# Substitutions at the interface of a pectate lyase minibinder

The surface of plant pectate lyase covered by this binder consisted mainly of loops, with a short helical stretch among them, and presented acidic and basic side chains close together. An 81-residue minibinder lay across it, using its first and second helices. All structures were computed, and every judgment of binding came from a prediction about the interface rather than a measurement.

Target sequence: MCRLCGLGRRRPSNPFPAPPSKPQDQNASGAATMEVGPYTKVDTHLRGLAHAAEGFGHSAKGGLDGEIYHVTSLADDGPGTLRNGCRSEQPLWIVFDVSGTITLSSYCRVRSWKTIDGRGQCIRITGKGLQLKDCEHVIICNLILDGGRGHDIDGIQMKPNVKHVWVDRCSISDFDDGCIDITRASTDITVSRCHFSNHDKTMLIGADPKHVDDRCIRVTIHHCFFDGTKQRHPRLRFGKVHLYNNYTRGWTVYAICASVEAQILSQCCIYEAGSKLKAFEYYPEKAGDTGYESAGSIRSEGDVFLKGAQGRVDNPDQVFQPQKFYSSWTLEGANDALMKKVKSIAGWQKILRPPDVTPAHSSS

Starting binder sequence: SERKIRQLIKLVKDLRLAVEEFGENMAEFAERLEKARREGGEDAPERVASTIADVIEVTKEQIAKTPAYLKAMIAVLNEPD

Computed backbone of the complex, before any changes:
């Protein structure tokens, strides 16, 4: 199951955040009994995860201020299940005490102020996906999501009005619709260190040129591995997308697509062509309020194009400046070291759940 | 005991939320059927079939999970004080 989740990657030696380009002694020394993963120095305290997000989703708190909820049952619903925790009216930091497959018969709705923390277990979610709807402050980490079936079934669906979300270290594949869909004015979202594979339409941001409120959408995608997925890494209508340090390879349609009024900044990403060379696609559409036709704009800084990949840019000066939204982010050069790093750190990780040193809640 | 009462309150609230979610799902399914009727199109039969399948599965899950919550409540009542 976990060994079959498409994570046949090499064991990484690099910790998070970006390494100081120094000796690799932190992954070799002191490893008396254990598997030392790339997150050992980052994952020292359970709730420290809530402080590590970068980009537009950097404010996501998840269940930082809530009780720890333990998933003890892999059933779709009922006491001790993931779904039961996700629907709680209270903030919760959800952890898992068992490993295995949760087969969903319907979308699992995740209410505001939740962390779904897969660290320490191997949890596979299948059948359907996770749904965020009119909610805020959700963190989703270290899960395997695959095999969703049905009309409009995505791995993680965000619509409408979802904000302050961070999806990290998830392996997502083989859904009937999207892997991650972000639409209907959902904003302030970061997707990082995720592995996408065996899929067609990977990530749609903004579904329709008539949804003009999607101008508010802001999404950051970084250190993700798009591994042979066919298109939409992402496709953007309206809104602003900041891409950095992603590795996208083997697409058969295009890598990223800018449509009506889209602004995409791509920094130090690696685009490795498969059967189709065009990495950057532009698709003109008419805005539903003005009728003005636009294909949007892409700015490319420090990107690397391999195996003949082609990244033509249009109107780069019209693309937003990320410094106006956040003061810093971990930007690495696009090279072989980055490629190796992303392949090792993206997706579900076999790592221990960090201890929770935060005092227990005071309710009585 | 006070611990038992707090556990029971949580279980009753959890069951209430599950029932409310069931009602919300049925309202969404009804809207999807109405959209399929209004819009039509070549894929309308597939959208209707998919929606009915979801109704069936969600209803089966609601029927299955209610006894699980009741059993959990009974178990709390039977715990030693």
């Amino acid at each position: 199951m976990c060994r079959l989740c498409g994570l046949g990657r090499r064991r990484p030696s690099n910790p998070f955040p970006a390494p100081p380009s120094k000796p690799q002694d932190q992954n070799a020394s002191g490893a008396a009994t254990m598997e030392v993963g790339p997150y050992t120095k980052v994952d020292t305290h359970l709730r420290g995860l809530a402080h590590a997000a970068e980009g537009f989703g950097h404010s996501a708190k998840g269940g930082l201020d809530g009780e720890i909820y333990h998933v003890t049952s892999l059933a779709d619903d009922g006491p001790g299940t993931l779904r039961n925790g996700c629907r709680s009216e209270q903030p919760l930091w959800i952890v898992f005490d068992v490993s295995g497959t949760i087969t969903l018969s319907s979308y699992c709705r995740v209410r505001s102020w939740k962390t779904i923390d897969g660290r320490g277990q191997c949890i596979r979610i299948t059948g359907k996906g996770l749904q965020l709807k009119d909610c805020e402050h959700v963190i989703i980490c270290n899960l395997i999501l695959d095999g969703g079936r049905g009309h409009d079934i995505d791995g993680i669906q965000m619509k409408p009005n979802v904000k302050h979300v961070w999806v990290d270290r998830c392996s997502i594949s083989d859904f009937d619709d999207g892997c991650i869909d972000i639409t209907r004015a959902s904003t302030d979202i970061t997707v990082s260190r995720c592995h996408f594979s065996n899929h067609d339409k990977t990530m749609l941001i903004g579904a329709d040129p008539k949804h003009v409120d999607d101008r508010c959408i802001r999404v950051t995608i970084h250190h993700c591995f798009f591994d042979g997925t066919k298109q939409r890494h992402p496709r953007l209508r309206f809104g602003k997308v900041h891409l950095y340090n992603n590795y996208t390879r083997g697409w058969t349609v295009y890598a990223i697509c800018a449509s009506v009024e889209a602004q995409i900044l791509s920094q130090c990403c690696i685009y490795e062509a498969g059967s189709k060379l065009k990495a950057f696609e532009y698709y003109p559409e008419k805005a539903g309020d003005t009728g003005y036709e636009s294909a949007g704009s892409i700015r490319s800084e420090g990107d690397v194009f391999l195996k003949g990949a082609q990244g033509r840019v249009d109107n780069p000066d019209q693309v937003f400046q990320p410094q106006k939204f956040y003061s810093s982010w971990t930007l690495e050069g696009a090279n072989d070291a980055l490629m190796k790093k992303v392949k090792s750190i993206a997706g579900w990780q076999k790592i221990l759940r960090p201890p929770d040193v935060t005092p227990a809640h005071s309710s009585s | 005991s006070e611990r038992k009462i707090r556990q029971l309150i949580k279980l009753v609230k959890d069951l209430r939320l599950a029932v409310e979610e069931f009602g919300e799902n049925m309202a969404e399914f009804a809207e999807r059927l109405e959209k399929a009727r209004r819009e039509g199109g070549e894929d309308a039969p597939e959208r209707v079939a998919s929606t009915i399948a979801d109704v069936i599965e969600v209803t089966k899950e609601q029927i299955a999970k209610t006894p699980a919550y009741l059993k959990a409540m009974i178990a709390v009542l039977n715990e030693p004080d």

Substitutions were made only in the binder. Each mutant was compared with its parent, the highest-ranking design up to that point.

## Helix 1 at the target's Glu89 and helix 2 at its Ser105

Leu17Ser replaced a helix 1 leucine that rested against the target's Glu89. The mutant ranked lower, and the starting design remained the parent. It could not be placed reliably on the target, so its contacts gave no explanation, although serine offers much less surface for packing than leucine.

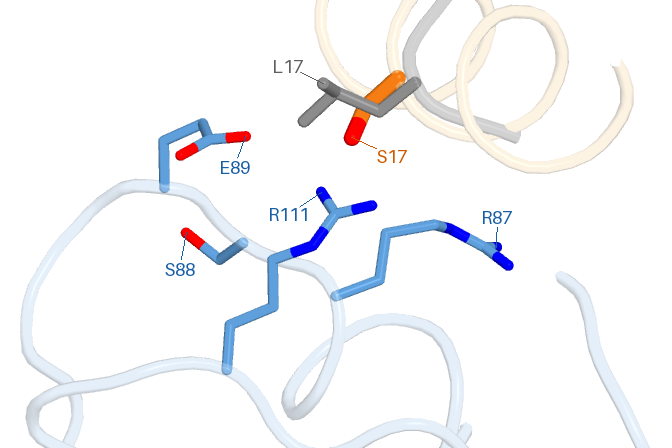
Leu17Ser, with the old side chain in gray, the new one in orange, and target residues Arg87, Ser88, Glu89 and Arg111 in blue. In every panel, a dashed line is a polar contact in that particular model; a bond that most other predictions lack is treated as absent in the text.

On helix 2, Glu57Asn altered a residue that only grazed the target's Ser105. This substitution was computed to be strongly favorable and was carried forward. Asn57 packed against Ser105, while the binder's Glu21 and Tyr69 settled onto the target's Arg87 and Asn84, respectively. A salt bridge from binder Glu24 to target Arg109 was lost. The shorter, neutral amide may have let the helices seat more closely.

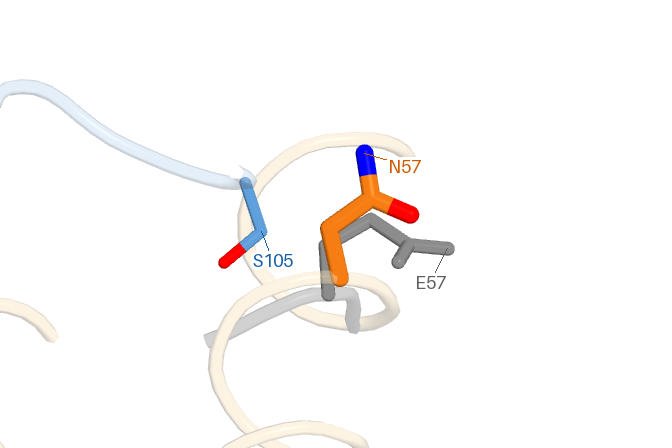
Glu57Asn beside the target's Ser105.

## The charged patch around the target's Asp76 and Arg87

Glu21Ile/Glu61Lys changed both helices at once. In the parent, Glu21 lay against the target's Arg87 in a salt bridge, whereas Glu61 pressed on the like-charged target residue Asp76. The double mutant ranked far lower and was set aside. No dependable binding geometry emerged, and the penalty could not be assigned to either substitution alone.

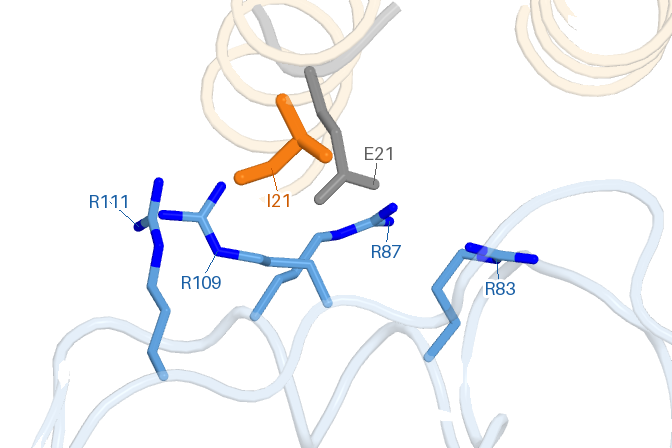
Glu21Ile with target residues Arg83, Arg87, Arg109 and Arg111.

Leu17Gly removed a side chain that now contacted both Arg87 and Glu89 of the target. The change was expected to hurt, so leucine stayed. Gly17 scarcely reached Arg87, and the packing gained earlier by the binder's Glu21 and Tyr69 disappeared. New salt bridges, from binder Glu21 to target Arg83 and from binder Asp54 to target Lys128, apparently did not offset the looser fit in this parent.

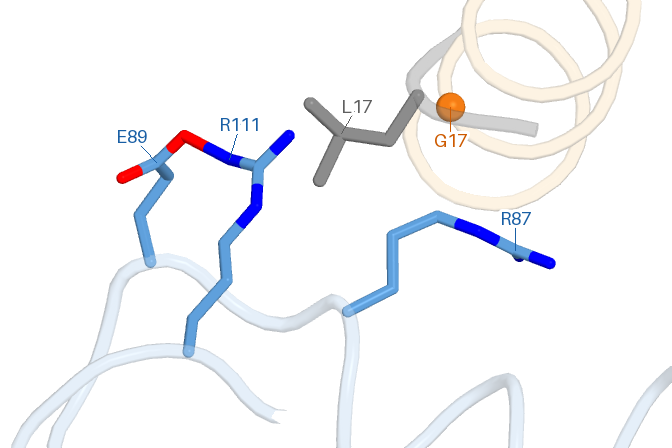
Leu17Gly near the target's Arg87, Glu89 and Arg111.

Glu61Arg reversed the charge of the helix 2 glutamate lying against the target's Asp76. This mutant ranked far higher and became the parent. Arg61 extended across the target's Asp76, Asp77 and Arg83, forming a salt bridge with Asp77 and hydrogen bonds to target Ser105 and Ser106. Exchanging repulsion for attraction at the acidic loop probably outweighed the nearby positive charge of Arg83. Arginine's broad guanidinium group can engage several acceptors at once, but whether lysine would serve remained open, since it had appeared only alongside Glu21Ile.

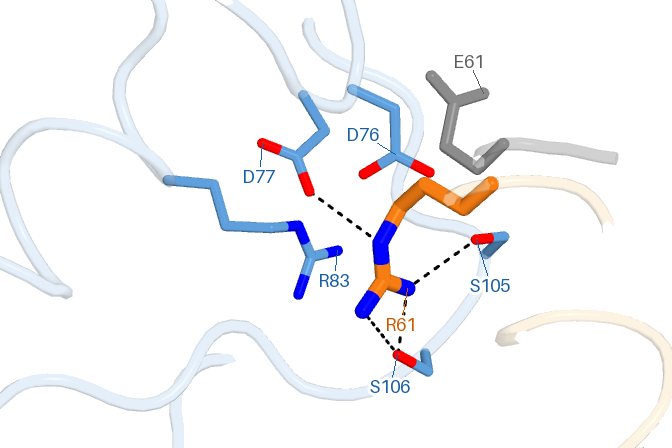
Glu61Arg with target residues Asp76, Asp77, Arg83, Ser105 and Ser106.

Glu21Gln neutralized a side chain that, in the new parent, formed salt bridges with the target's Arg87 and Arg111. It was computed to be highly unfavorable and was not retained. Gln21 still lay against Arg87 and hydrogen-bonded to it, but the ion pairs were gone. Packing was also lost from binder Asp14 and Tyr69 to target Asn84, and from binder Ala18 to Arg87. This particular parent may have relied on the glutamate to hold the surrounding interface in place.

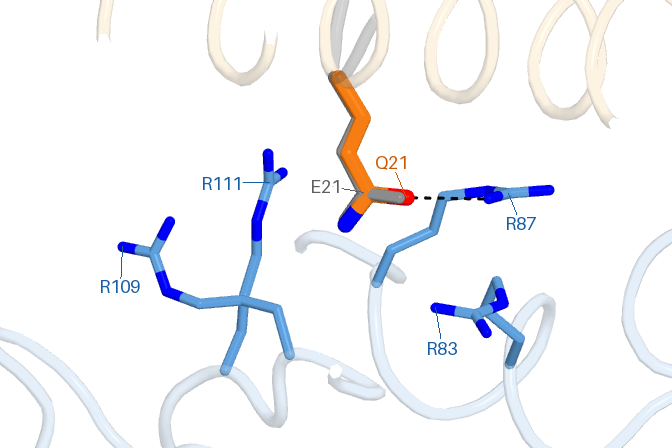
Glu21Gln and the target's Arg83, Arg87, Arg109 and Arg111.

## The rim near the target's His151

Ser50Asn enlarged a polar helix 2 residue that made only glancing contact with the target's His151. The ranking hardly moved, and the parent was kept. Asn50 engaged His151 no more than serine had, suggesting that this position contributed little.

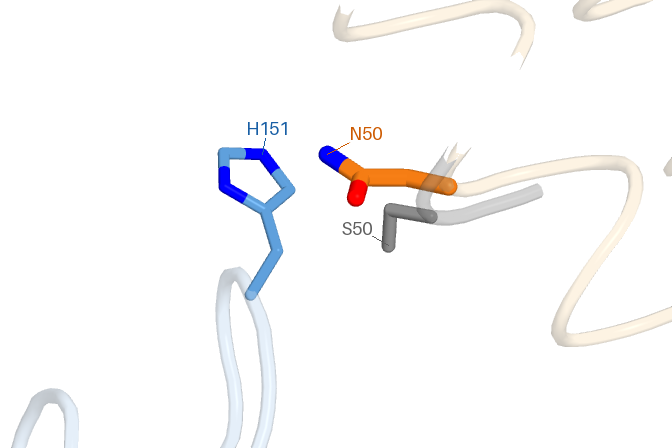
Ser50Asn next to the target's His151.

## Between the target's Asp77 and Arg87

Glu21Asp/Lys65Thr shortened a side chain on each helix. Glu21 had paired with the target's Arg87 and Arg111, while Lys65 had formed a salt bridge with target Asp77 but stood near the positive charge of Arg87. Together the substitutions were expected to help, and both were carried forward.

Asp21 bridged the target's Arg83 and Arg87, despite approaching Asp77, and Thr65 maintained packing against Asp77. Elsewhere, binder Arg61 and Asp54 gained salt bridges to target Asp76 and Lys128, respectively, and binder Val58 took over from Asn57 against target Ser105. Relief of repulsion at Arg87 and the rearranged ion pairs could both have contributed, but neither substitution was tested alone.

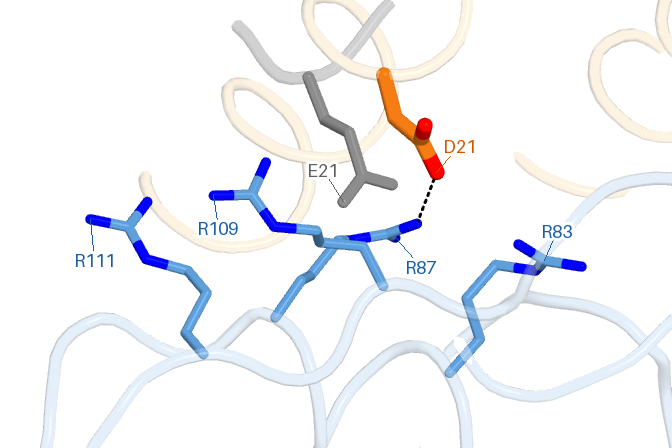
Glu21Asp with the target's Arg83, Arg87, Arg109 and Arg111.

## Outside the contact face

Gly23Ala/Ile52Leu altered one position in each helix, neither of which had persistent contact with the target. The pair was computed to be roughly neutral and was not adopted. The new residues likewise stayed out of the interface, plausibly explaining the result, although binder Asp21 lost its salt bridge to target Arg83.

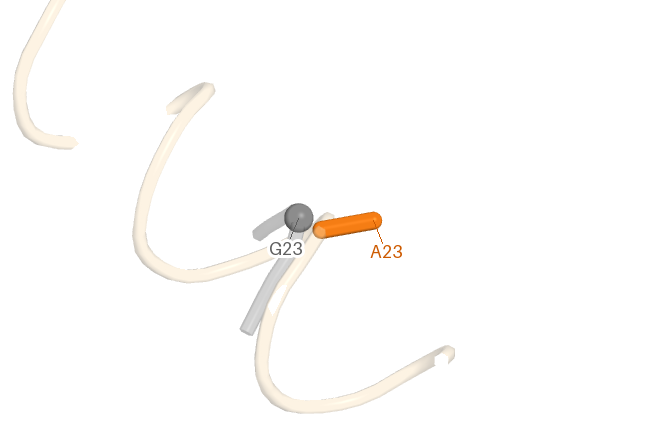
Gly23Ala, with no target residue near enough to be drawn.

## Helix 2 along the target's loops

Val58Arg put a long, charged side chain in place of the valine resting on the target's Ser105. The mutant ranked far lower, leaving the parent unchanged. Arg58 found no stable partner, and salt bridges from the binder's Asp21, Asp54 and Arg61 to the target's Arg83, Lys128 and Asp76, respectively, were lost. Binder Ala68 gained contact with target Pro79, but Arg61 came near the like-charged target Arg87. Accommodating the bulky arginine probably shifted helix 2.

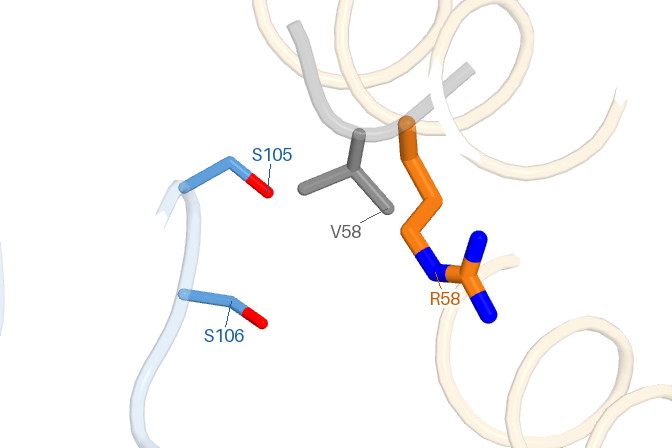
Val58Arg beside target residues Ser105 and Ser106.

Tyr69Phe removed the hydroxyl from a residue that covered the target's Gly78, Pro79 and Asn84 and hydrogen-bonded to its Asn84 and Arg87. This was expected neither to help nor to hurt, and tyrosine was retained. Phe69 preserved the packing without the hydrogen bonds, implying that the aromatic ring supplied most of this position's contribution.

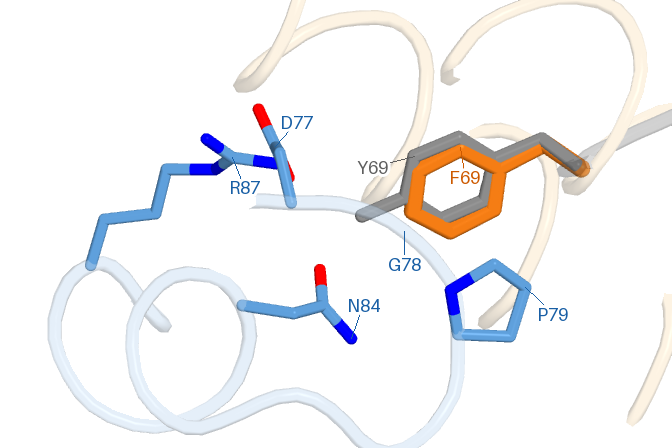
Tyr69Phe with the target's Asp77, Gly78, Pro79, Asn84 and Arg87.

## Helix 1 along the target's Arg87

Leu17Asp introduced an acid where leucine lay against the target's Arg87 and Glu89. It ranked about level with the parent and was not carried forward. Asp17 only brushed Arg87. Salt bridges from binder Arg16 to target Glu89 and from binder Arg61 to target Asp77 disappeared, as did the packing of binder Tyr69 against target Asn84. These contacts did not explain why aspartate was tolerated when serine and glycine, in earlier parents, were not.

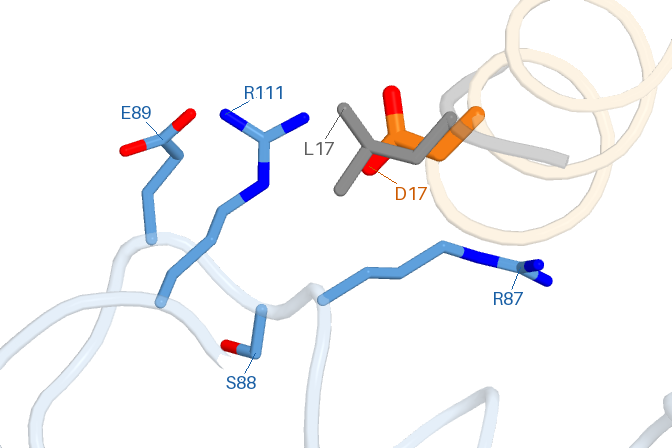
Leu17Asp near target residues Arg87, Ser88, Glu89 and Arg111.

Asp21Val placed a hydrophobic side chain where aspartate had paired with the target's Arg83 and Arg87, close to its Asp77. The computed effect was negligible, and the parent stood. Val21 leaned on Arg87, binder Glu46 gained a hydrogen bond to target His151, and binder Asn57 replaced Val58 against target Ser105. Salt bridges from binder Asp54 to target Lys128 and from binder Arg61 to Asp77 were lost. New contacts and reduced repulsion may have balanced these losses. Given the large penalty for glutamine earlier, the value of a charge here seemed to depend on the parent.

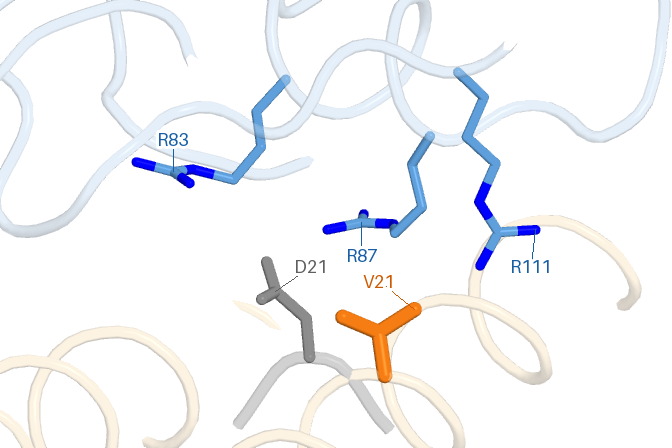
Asp21Val with the target's Arg83, Arg87 and Arg111.

## The interface as a whole

The best design was Glu21Asp/Glu57Asn/Glu61Arg/Lys65Thr, which ranked far higher than the starting binder and had a confidently predicted interface.

Final binder sequence: SERKIRQLIKLVKDLRLAVEDFGENMAEFAERLEKARREGGEDAPERVASTIADVINVTKRQIATTPAYLKAMIAVLNEPD

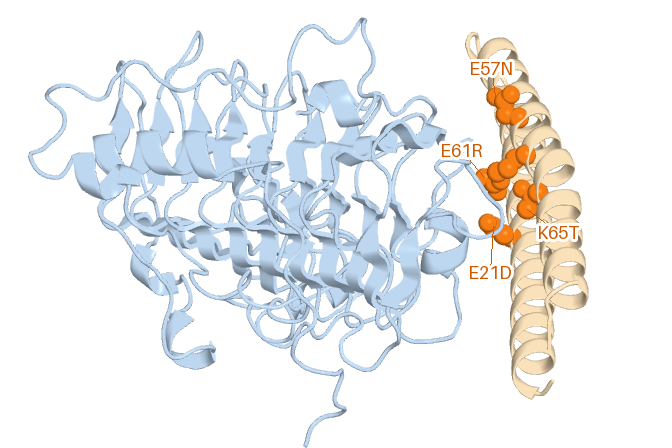
The final complex, with the target in pale blue, the binder in pale orange, and side chains that differ from the start as orange spheres.

The predictions most clearly favored two features of binder helix 2: arginine at position 61, reaching the target's Asp76, Asp77 and nearby serines, and asparagine rather than glutamate at 57. They also supported a compact residue at binder position 58 against target Ser105, and accepted either tyrosine or phenylalanine at 69 over target Gly78 and Pro79. Aspartate at binder position 21, facing the target's arginines, was favored jointly with threonine at 65. That background tolerated valine at 21 or aspartate at 17, though nothing tested at 17 surpassed leucine. The binder choices to avoid, by these predictions, were glutamate at 61, arginine at 58 and, at least in the parents tested, glutamine at 21 and serine or glycine at 17.